A nanobody against dynein light chain, mutation by mutation

The starting design is a nanobody of 124 residues that sits against dynein light chain from Panagrolaimomorpha, touching it mainly through the CDR3 loop. All structures and outcomes here are computed, and none has been measured.

Target sequence: MENKNVAAGADSDAQDTSKSRKVSIKASEMSVEMMEKAVLLADEAMQKYNDDGDIAQHIKNGFDLMCPPWHCVVGRKFSSLITHEHGYFLYFFIGKLACVLFKARD

Starting nanobody: QVQLVESGGGLVQTGDSLRLSCAASGRTFSIRQMGWFRQAPGKERELVAAINVSDGETYYADFAKGRFTISRDNAKNMLYLRMSSLKPEDTAVYYCAAARYLFEPEYPEYYRYWGQGTQVTVSS

The two are predicted to dock like this:
């Protein structure tokens, strides 16, 4: 039995595993284009990793390809107070995961 | 790249019904949310209704509840807006819009792709 074309049975369910996550922007100083990049990276990371630290690293790595360094915090229950460079701050949820992405002031 | 083409607009009388259609083509696989917006002369573009592409969940502006129905035909990549009990204040250009992510549906800036619009005019 290997009706394991698990991909086929699960692929009729593949829409469930590829189901879009709702995105809620809580605070942003960044363009819609930059917000979409952050969401893309977060969604990619959540498909690859279960650990929030790995997710944060993936997002940071993607943003560090342009104008490094960036900082990224990911989790489900935390408080933060962040001093950041003006224009370089994004706080959003993807599904239930909270993400903060910013550049520190020099 | 996604193209959206609206059709079905026109001149109707108060109380009439009308169905708008929107044909989507191109890289439609990337679309996660679609919606109808409208813009009356001198007013801002406002959401009428939106639909989550993957699970069919819908959202309606208050003025549309009970009168308008958004629906989607996945096989044909068609989006529909059935409007009933039309009023002169529904007169506007109606736009089909699509977004790559499930942002809050009421904000036009989150929709990346737009049609050219179809005019709906409701006379007394």
């Amino acid at each position: 039995m290997e009706n394991k074309n698990v991909a086929a049975g699960a692929d009729s369910d593949a829409q469930d595993t590829s189901k879009s996550r709702k995105v809620s922007i809580k605070a942003s100083e960044m363009s819609v284009e930059m917000m979409e990049k952050a969401v893309l990276l977060a969604d990619e990371a959540m498909q690859k990793y279960n650990d929030d630290g790995d997710i944060a690293q993936h997002i940071k790595n993607g943003f560090d390809l342009m104008c490094p360094p960036w900082h990224c915090v990911v989790g489900r229950k935390f408080s933060s107070l962040i001093t950041h460079e003006h224009g370089y701050f994004l706080y959003f949820f993807i599904g239930k995961l909270a993400c903060v992405l910013f550049k520190a002031r020099d | 790249q996604v193209q959206l083409v609206e059709s079905g607009g026109g001149l109707v009388q108060t109380g009439d019904s009308l169905r708008l259609s929107c044909a989507a083509s191109g890289r439609t696989f990337s679309i996660r949310q679609m919606g109808w917006f409208r813009q009356a002369p001198g007013k801002e573009r406002e959401l009428v209704a939106a639909i989550n592409v993957s699970d069919g969940e819908t959202y309606y502006a208050d003025f549309a509840k009970g009168r308008f129905t958004i629906s989607r035909d996945n096989a044909k990549n068609m989006l529909y807006l059935r409007m009933s009990s039309l009023k002169p204040e529904d007169t506007a250009v109606y736009y089909c819009a699509a977004a790559r992510y499930l942002f809050e549906p009421e904000y036009p800036e989150y929709y990346r792709y737009w049609g050219q619009g179809t005019q709906v005019t409701v006379s007394s």

Numbering runs sequentially along each chain and follows no antibody scheme. The site comprises a short target helix ending at Ser20, a loop (Arg21, Lys22), a strand (Val23 to Ile25) and a longer helix carrying Val32, Met35, Glu36, Val39, Leu40 and Asp43.

In the binder's CDR3, Tyr101 lies against the longer helix, Leu102 makes a backbone hydrogen bond with target Val23, Phe103 bridges strand and helix, and Glu104 hydrogen-bonds to target Ser24. Binder Arg100 and Arg112 both form salt bridges with target Glu36. Arg32 in CDR1 hydrogen-bonds to target Ser20, and Glu57 in CDR2 pairs with target Lys22.

All mutations are in the binder. Each trial is made on, and compared with, the best design so far, called the parent.

Problem 1. What does Arg112Ile, in CDR3, do to the starting design?

Solution. It ranks far worse. Arg112 forms a salt bridge with target Glu36, whereas the isoleucine variant cannot be placed reliably on the target. A short, uncharged side chain probably makes a poor neighbour for this acidic spot.

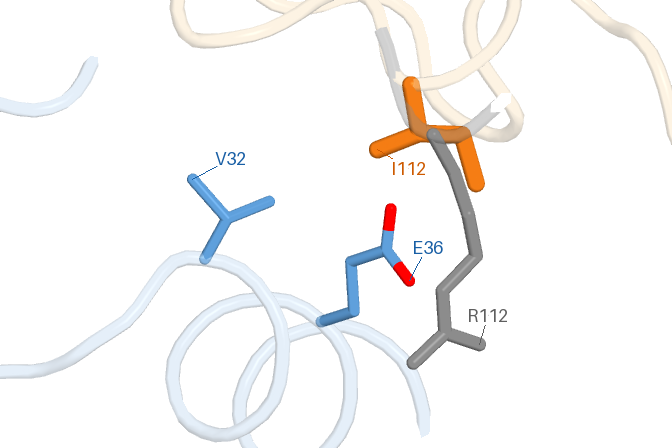
Arg112Ile near target Val32 and Glu36, with the old side chain gray, the new one orange and target residues blue. The close-ups each come from a single predicted structure, whose polar contacts are dashed; the description keeps to bonds found in a majority of the models.

Problem 2. How does Tyr101Phe, which removes a hydroxyl from CDR3, fare?

Solution. The design ranks better and becomes the parent. The pose shifts, but phenylalanine rests against the same target residues as tyrosine: Glu36, Val39 and Leu40. A plain ring may suit this largely hydrophobic patch better, though the contacts alone do not explain the gain.

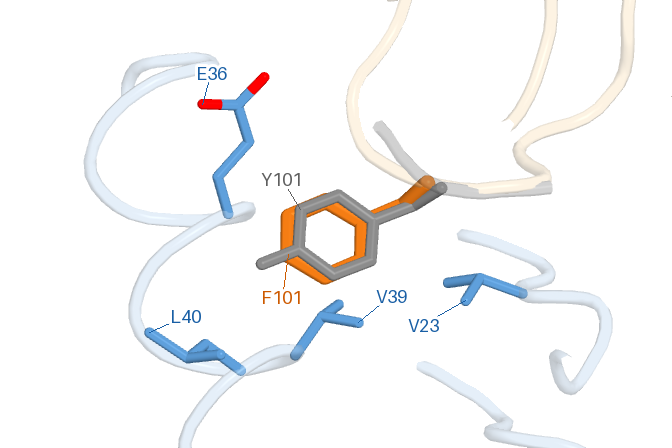
Tyr101Phe with target Val23, Glu36, Val39 and Leu40.

Problem 3. What follows from Leu102Glu + Phe103Arg, which puts opposite charges side by side in CDR3?

Solution. The ranking is about the same, so the parent stays. In a shifted pose, Glu102 gives up leucine's packing against target Ser20 and Arg21, but pairs with Lys22 and adds a backbone hydrogen bond to Ile25. Of phenylalanine's target partners, Arg103 keeps only Ile25. Binder Arg32 gains a salt bridge to target Asp43, while Glu57 loses its own. New polar contacts seem to offset lost packing.

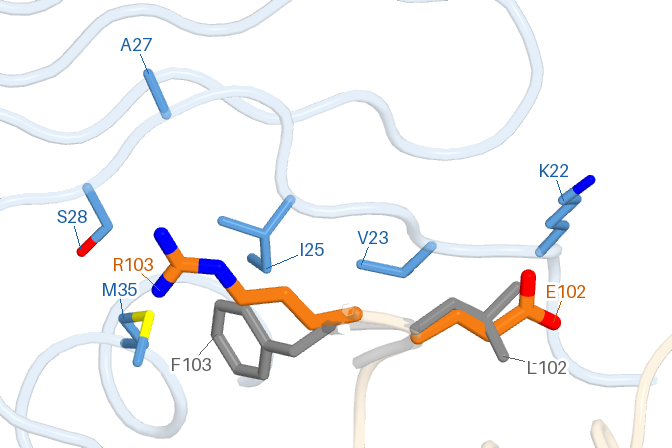
Leu102Glu + Phe103Arg, with the old binder laid onto the new pose, beside target Lys22, Val23, Ile25, Ala27, Ser28 and Met35.

Problem 4. Where does Arg100Tyr + Phe103Asn, both in CDR3, leave the design?

Solution. It ranks far worse. The parent's Arg100 pairs with target Glu36, and its Phe103 touches Val23, Ile25, Glu36 and Val39. The variant has no dependable pose. A charge and a large hydrophobic ring go together, so neither loss can be singled out.

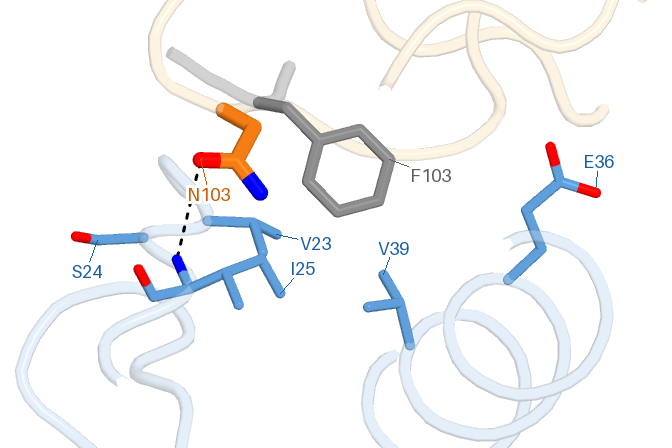
Phe103Asn with target Val23, Ser24, Ile25, Glu36 and Val39.

Problem 5. What happens with Phe103His alone?

Solution. This ranks worse. The pose moves, and histidine only grazes target Lys22 and Val23 where phenylalanine spanned strand and helix. Binder Phe101 gains target Val23 but loses Leu40, and the Glu57 salt bridge goes. The smaller, more polar ring probably fills this hydrophobic space poorly.

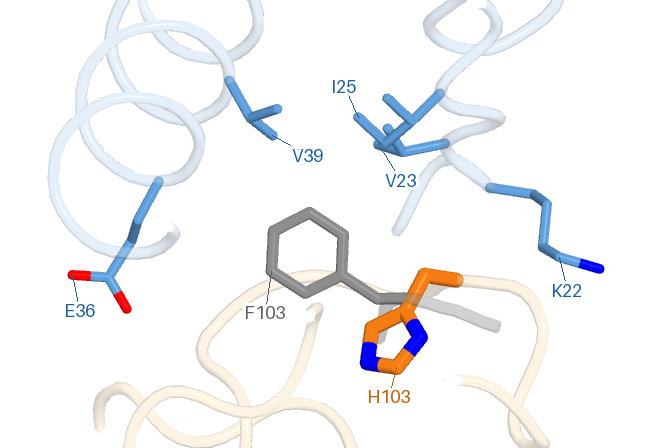
Phe103His with target Lys22, Val23, Ile25, Glu36 and Val39.

Problem 6. How does Ser54Ile + Glu109Asp, in CDR2 and CDR3, compare with the parent?

Solution. The pair ranks far worse. Ser54 brushes target Ser20, while isoleucine finds no lasting partner. Position 109 brushes target Val32 with either acid. The pose shifts, costing binder Glu57, Leu102 and Phe103 their contacts with target Lys22, Arg21 and Glu36 respectively, although Arg112 gains packing. Such slight contacts at the mutated positions do not explain the size of the drop.

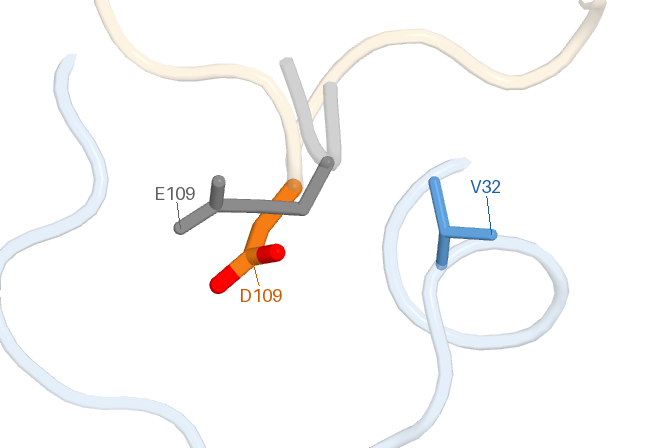
Glu109Asp beside target Val32.

Problem 7. What is the effect of Phe103Leu, an aliphatic side chain in place of an aromatic one?

Solution. The variant ranks far worse. Phenylalanine's fit between the target's strand and helix gives way to an uncertain pose. Hydrophobicity alone appears insufficient here, and leucine may lack the reach and flat surface of the ring.

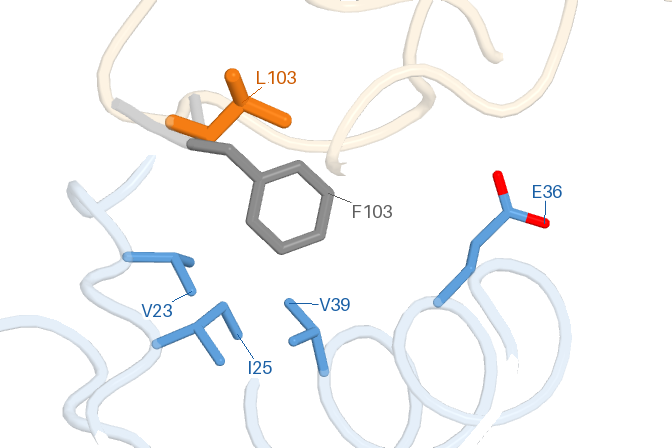
Phe103Leu with target Val23, Ile25, Glu36 and Val39.

Problem 8. What comes of Glu104Arg, a charge reversal in CDR3?

Solution. It too ranks far worse. Glutamate lies against target Ser24 and hydrogen-bonds to it, but with arginine no trustworthy pose emerges. Arginine cannot replace a hydrogen-bond acceptor, and its charge is plausibly unwelcome on a strand flanked by target Lys22 and Lys26.

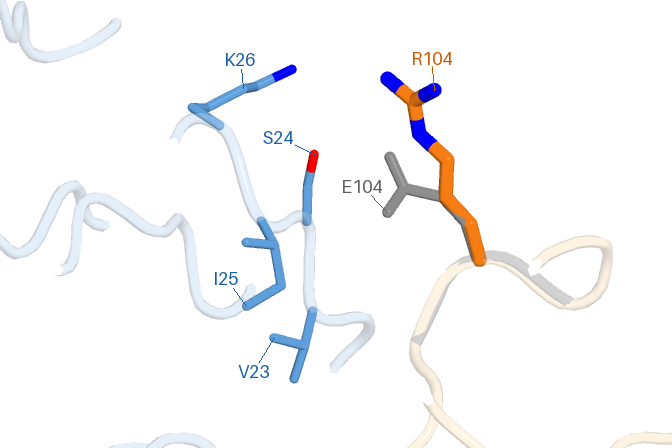
Glu104Arg, with the variant laid onto the earlier design's pose, beside target Val23, Ser24, Ile25 and Lys26.

Problem 9. How does the design respond to Arg100Lys, which keeps the charge?

Solution. Its rank is essentially unchanged, and the parent stays. Arginine's salt bridge to target Glu36 dwindles to a faint touch with lysine. That bridge therefore seems dispensable, perhaps because binder Arg112 already serves the same acid.

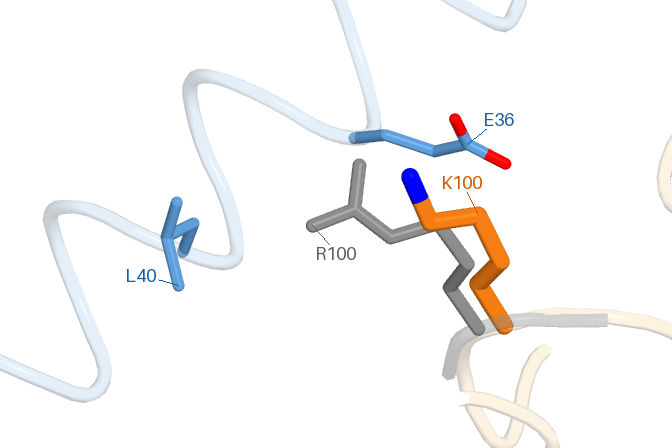
Arg100Lys with target Glu36 and Leu40.

Problem 10. What does Ser54Tyr + Leu102Arg, in CDR2 and CDR3, bring?

Solution. It ranks better and is the new parent. Tyr54 lies against target Lys19, where serine only skimmed Ser20. Arg102 keeps leucine's packing with target Arg21 and Lys22 and the backbone bond to Val23. It also hydrogen-bonds to the backbone of Ser20, despite sitting near the like charge of Lys22.

As the pose shifts, binder Arg32 leaves target Ser20 for Lys19, the Ser18 backbone and a salt bridge with Asp43, while Arg100 loses its bridge to Glu36. A broader hold on the short helix may explain the gain, but the credit belongs to the pair.

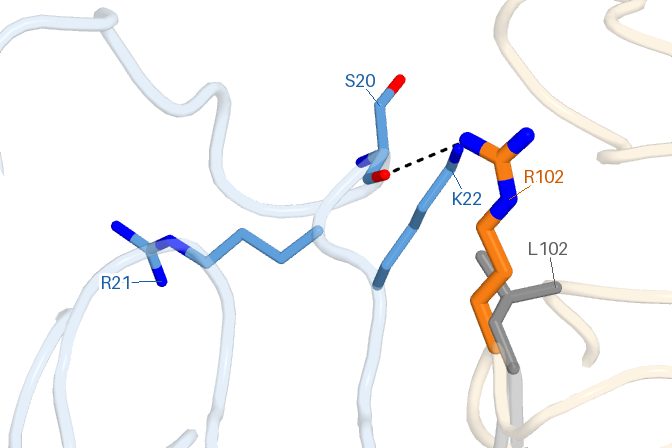
Leu102Arg with target Ser20, Arg21 and Lys22.

Problem 11. On this parent, how does Arg100Lys + Arg102Tyr fare?

Solution. The result ranks far worse, and its placement on the target is uncertain. The parent's Arg100 only skims target Glu36 and Leu40, whereas Arg102 is closely engaged from Ser20 to Val23. Since Lys100 was tolerated earlier, suspicion falls on the rigid ring at 102, though the parent has changed and the trial does not isolate it.

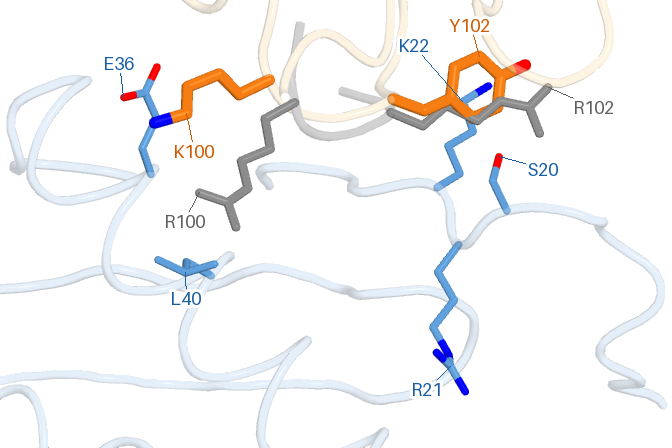
Arg102Tyr + Arg100Lys with target Ser20, Arg21, Lys22, Glu36 and Leu40.

Problem 12. What happens when Phe101Tyr restores the hydroxyl?

Solution. The design ranks worse. Both rings touch target Val39 and Leu40, but tyrosine contacts Glu36 in place of Asp43. Binder Arg100 gains packing with target Glu36, and Glu109 loses Val32. This agrees with trial 2: the hydroxyl may cost more to shield from water than it returns.

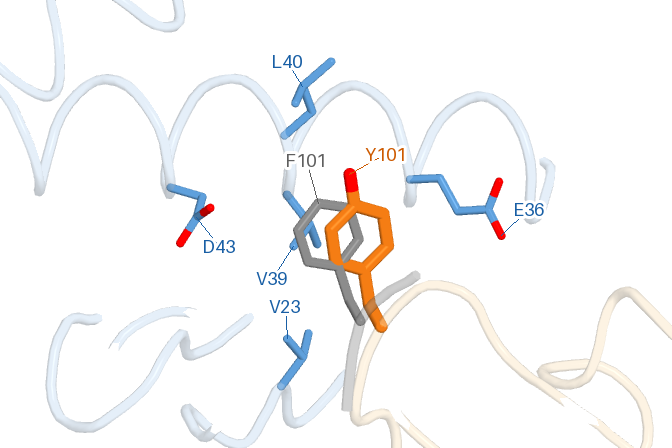
Phe101Tyr with target Val23, Glu36, Val39, Leu40 and Asp43.

Problem 13. What does Phe103Tyr, the same chemical change two residues along, do?

Solution. Here the design ranks better, and it becomes the parent. The ring keeps target Val23 and Ile25, exchanges Val39 for Met35, and gains a hydrogen bond to Glu36. Binder Asp55 also settles against target Ser20. Unlike the hydroxyl at 101, this one finds a partner, which likely pays for its burial.

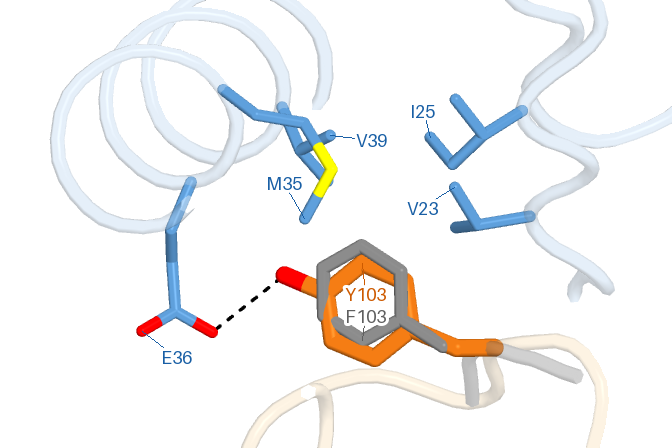
Phe103Tyr with target Val23, Ile25, Met35, Glu36 and Val39.

Problem 14. How does Arg32Ile + Tyr54Asn, in CDR1 and CDR2, turn out?

Solution. This pair ranks far worse. Both old side chains lie against target Lys19, and Arg32 also pairs with Asp43. Their shorter replacements scarcely reach Lys19, and the salt bridge disappears. Binder Asp55, Phe101 and Tyr103 lose contacts too, which a new backbone bond from Glu104 to target Val23 apparently cannot offset.

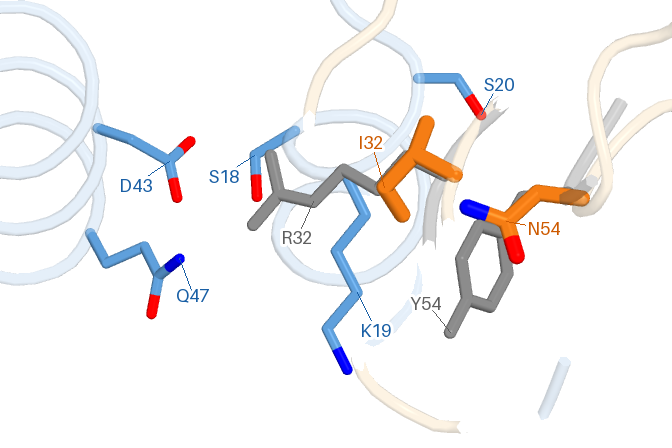
Arg32Ile + Tyr54Asn with target Ser18, Lys19, Ser20, Asp43 and Gln47.

Problem 15. And what of Arg32His + Asp55Asn, in the same loops?

Solution. Again the variant ranks far worse. Histidine merely grazes target Lys19 and Ser20 and makes no bridge to Asp43. Asn55 loses aspartate's contact with Ser20, although binder Asn52 hydrogen-bonds to that serine in the shifted pose. This trial and the last both remove Arg32, suggesting that its length and charge matter, but neither tests it alone.

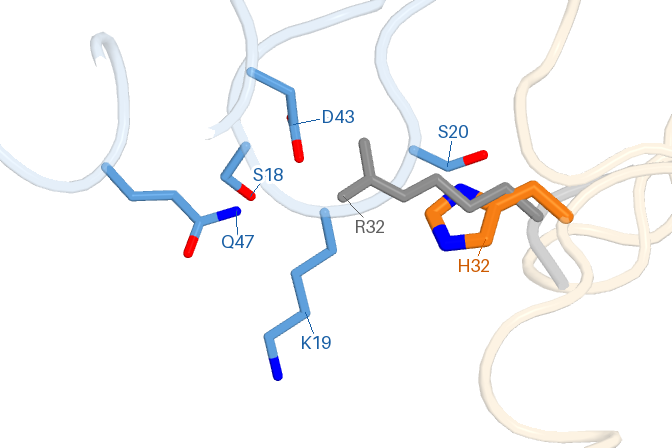
Arg32His with target Ser18, Lys19, Ser20, Asp43 and Gln47.

Problem 16. What difference does Asn52Ser, in CDR2, make?

Solution. It ranks better and is carried forward. Asparagine lightly touches target Lys19 and Ser20, and serine lightly touches only Ser20. These contacts leave the improvement unexplained.

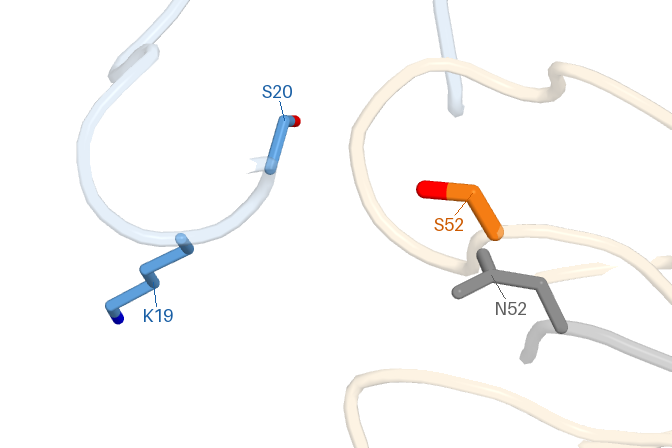
Asn52Ser with target Lys19 and Ser20.

Problem 17. How does the design take Glu104Val?

Solution. Valine ranks worse. Glu104 now hydrogen-bonds to target Ser24 and the backbone of Ile25, whereas valine only brushes Val23. Neighbouring binder Tyr103 also loses target Ile25. Together with trial 8, this suggests that glutamate's hydrogen bonds help hold CDR3 along the strand.

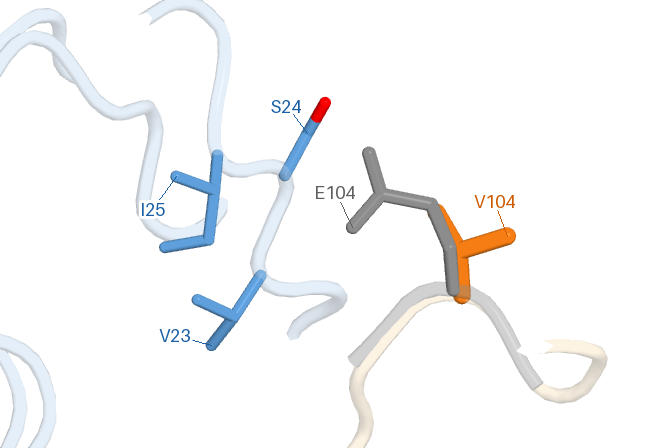
Glu104Val with target Val23, Ser24 and Ile25.

Problem 18. What results from Arg100Met + Arg112Lys, both in CDR3?

Solution. The variant ranks about level with the parent, which stays. Methionine rests against target Glu36 as Arg100 did, while Lys112 trades the salt bridge for slight contact. Position 100 apparently needs no charge here. Given trial 1, a nearby positive charge at 112 may matter more than a formed bridge.

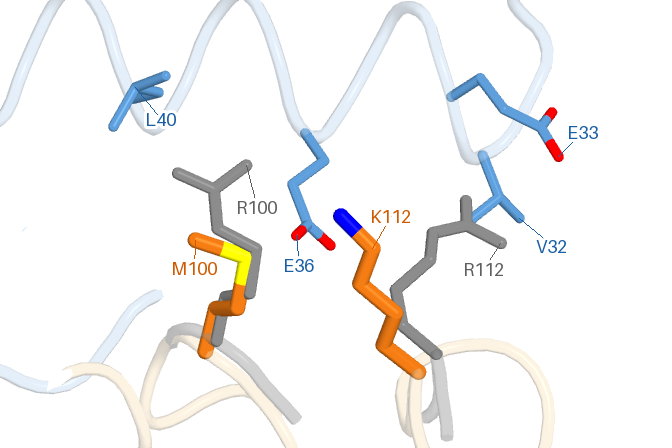
Arg100Met + Arg112Lys with target Val32, Glu33, Glu36 and Leu40.

Problem 19. Where does Arg102Gln + Arg112Glu place the design?

Solution. It ranks far worse. Gln102 keeps target Lys22 and the backbone bond to Val23 but loses Ser20 and Arg21. Glu112 puts a negative charge beside target Glu36, where there was a salt bridge. Binder Arg32 and Asp55 lose their contacts, while Tyr54 gains target Ser20 and Glu57 pairs with Lys22 again. Repulsion at 112 is a likely contributor, but the mutations are not separated.

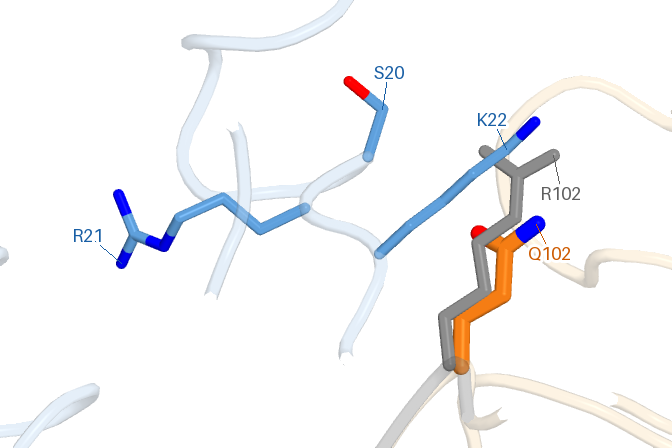
Arg102Gln with target Ser20, Arg21 and Lys22.

The best design is the one from trial 16, carrying Asn52Ser + Ser54Tyr + Tyr101Phe + Leu102Arg + Phe103Tyr. It ranks far better than the start, and its interface is predicted with confidence.

Final nanobody: QVQLVESGGGLVQTGDSLRLSCAASGRTFSIRQMGWFRQAPGKERELVAAISVYDGETYYADFAKGRFTISRDNAKNMLYLRMSSLKPEDTAVYYCAAARFRYEPEYPEYYRYWGQGTQVTVSS

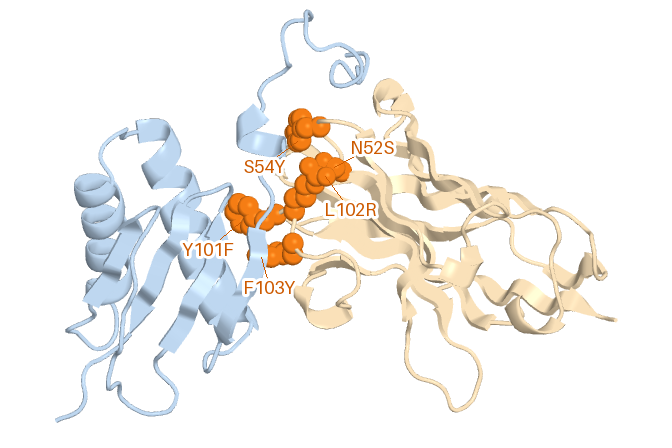
The final complex, with the target pale blue, the binder pale orange and side chains that differ from the start as orange spheres.

What does this target want from a binder? The predictions favor an aromatic pair in CDR3: phenylalanine at 101 against target Val39 and Leu40, and tyrosine at 103 among Val23, Ile25 and Met35, with its hydroxyl reaching Glu36. Along the target's loop and strand, they favor a long, flexible residue at 102 that keeps the backbone bond to Val23, and glutamate at 104 for Ser24. Arginine at 102 does best, in combination with Tyr54 against target Lys19. They also favor positive charge at 112 near target Glu36, a small serine at 52 and, on evidence from paired mutations, arginine at 32 for target Asp43. Position 100 tolerates lysine or methionine in some settings.

The predictions disfavor a hydroxyl at 101, leucine or histidine at 103, arginine or valine at 104, and isoleucine at 112. Less certainly, they argue against an acid at 112, a ring at 102 and shorter side chains at 32.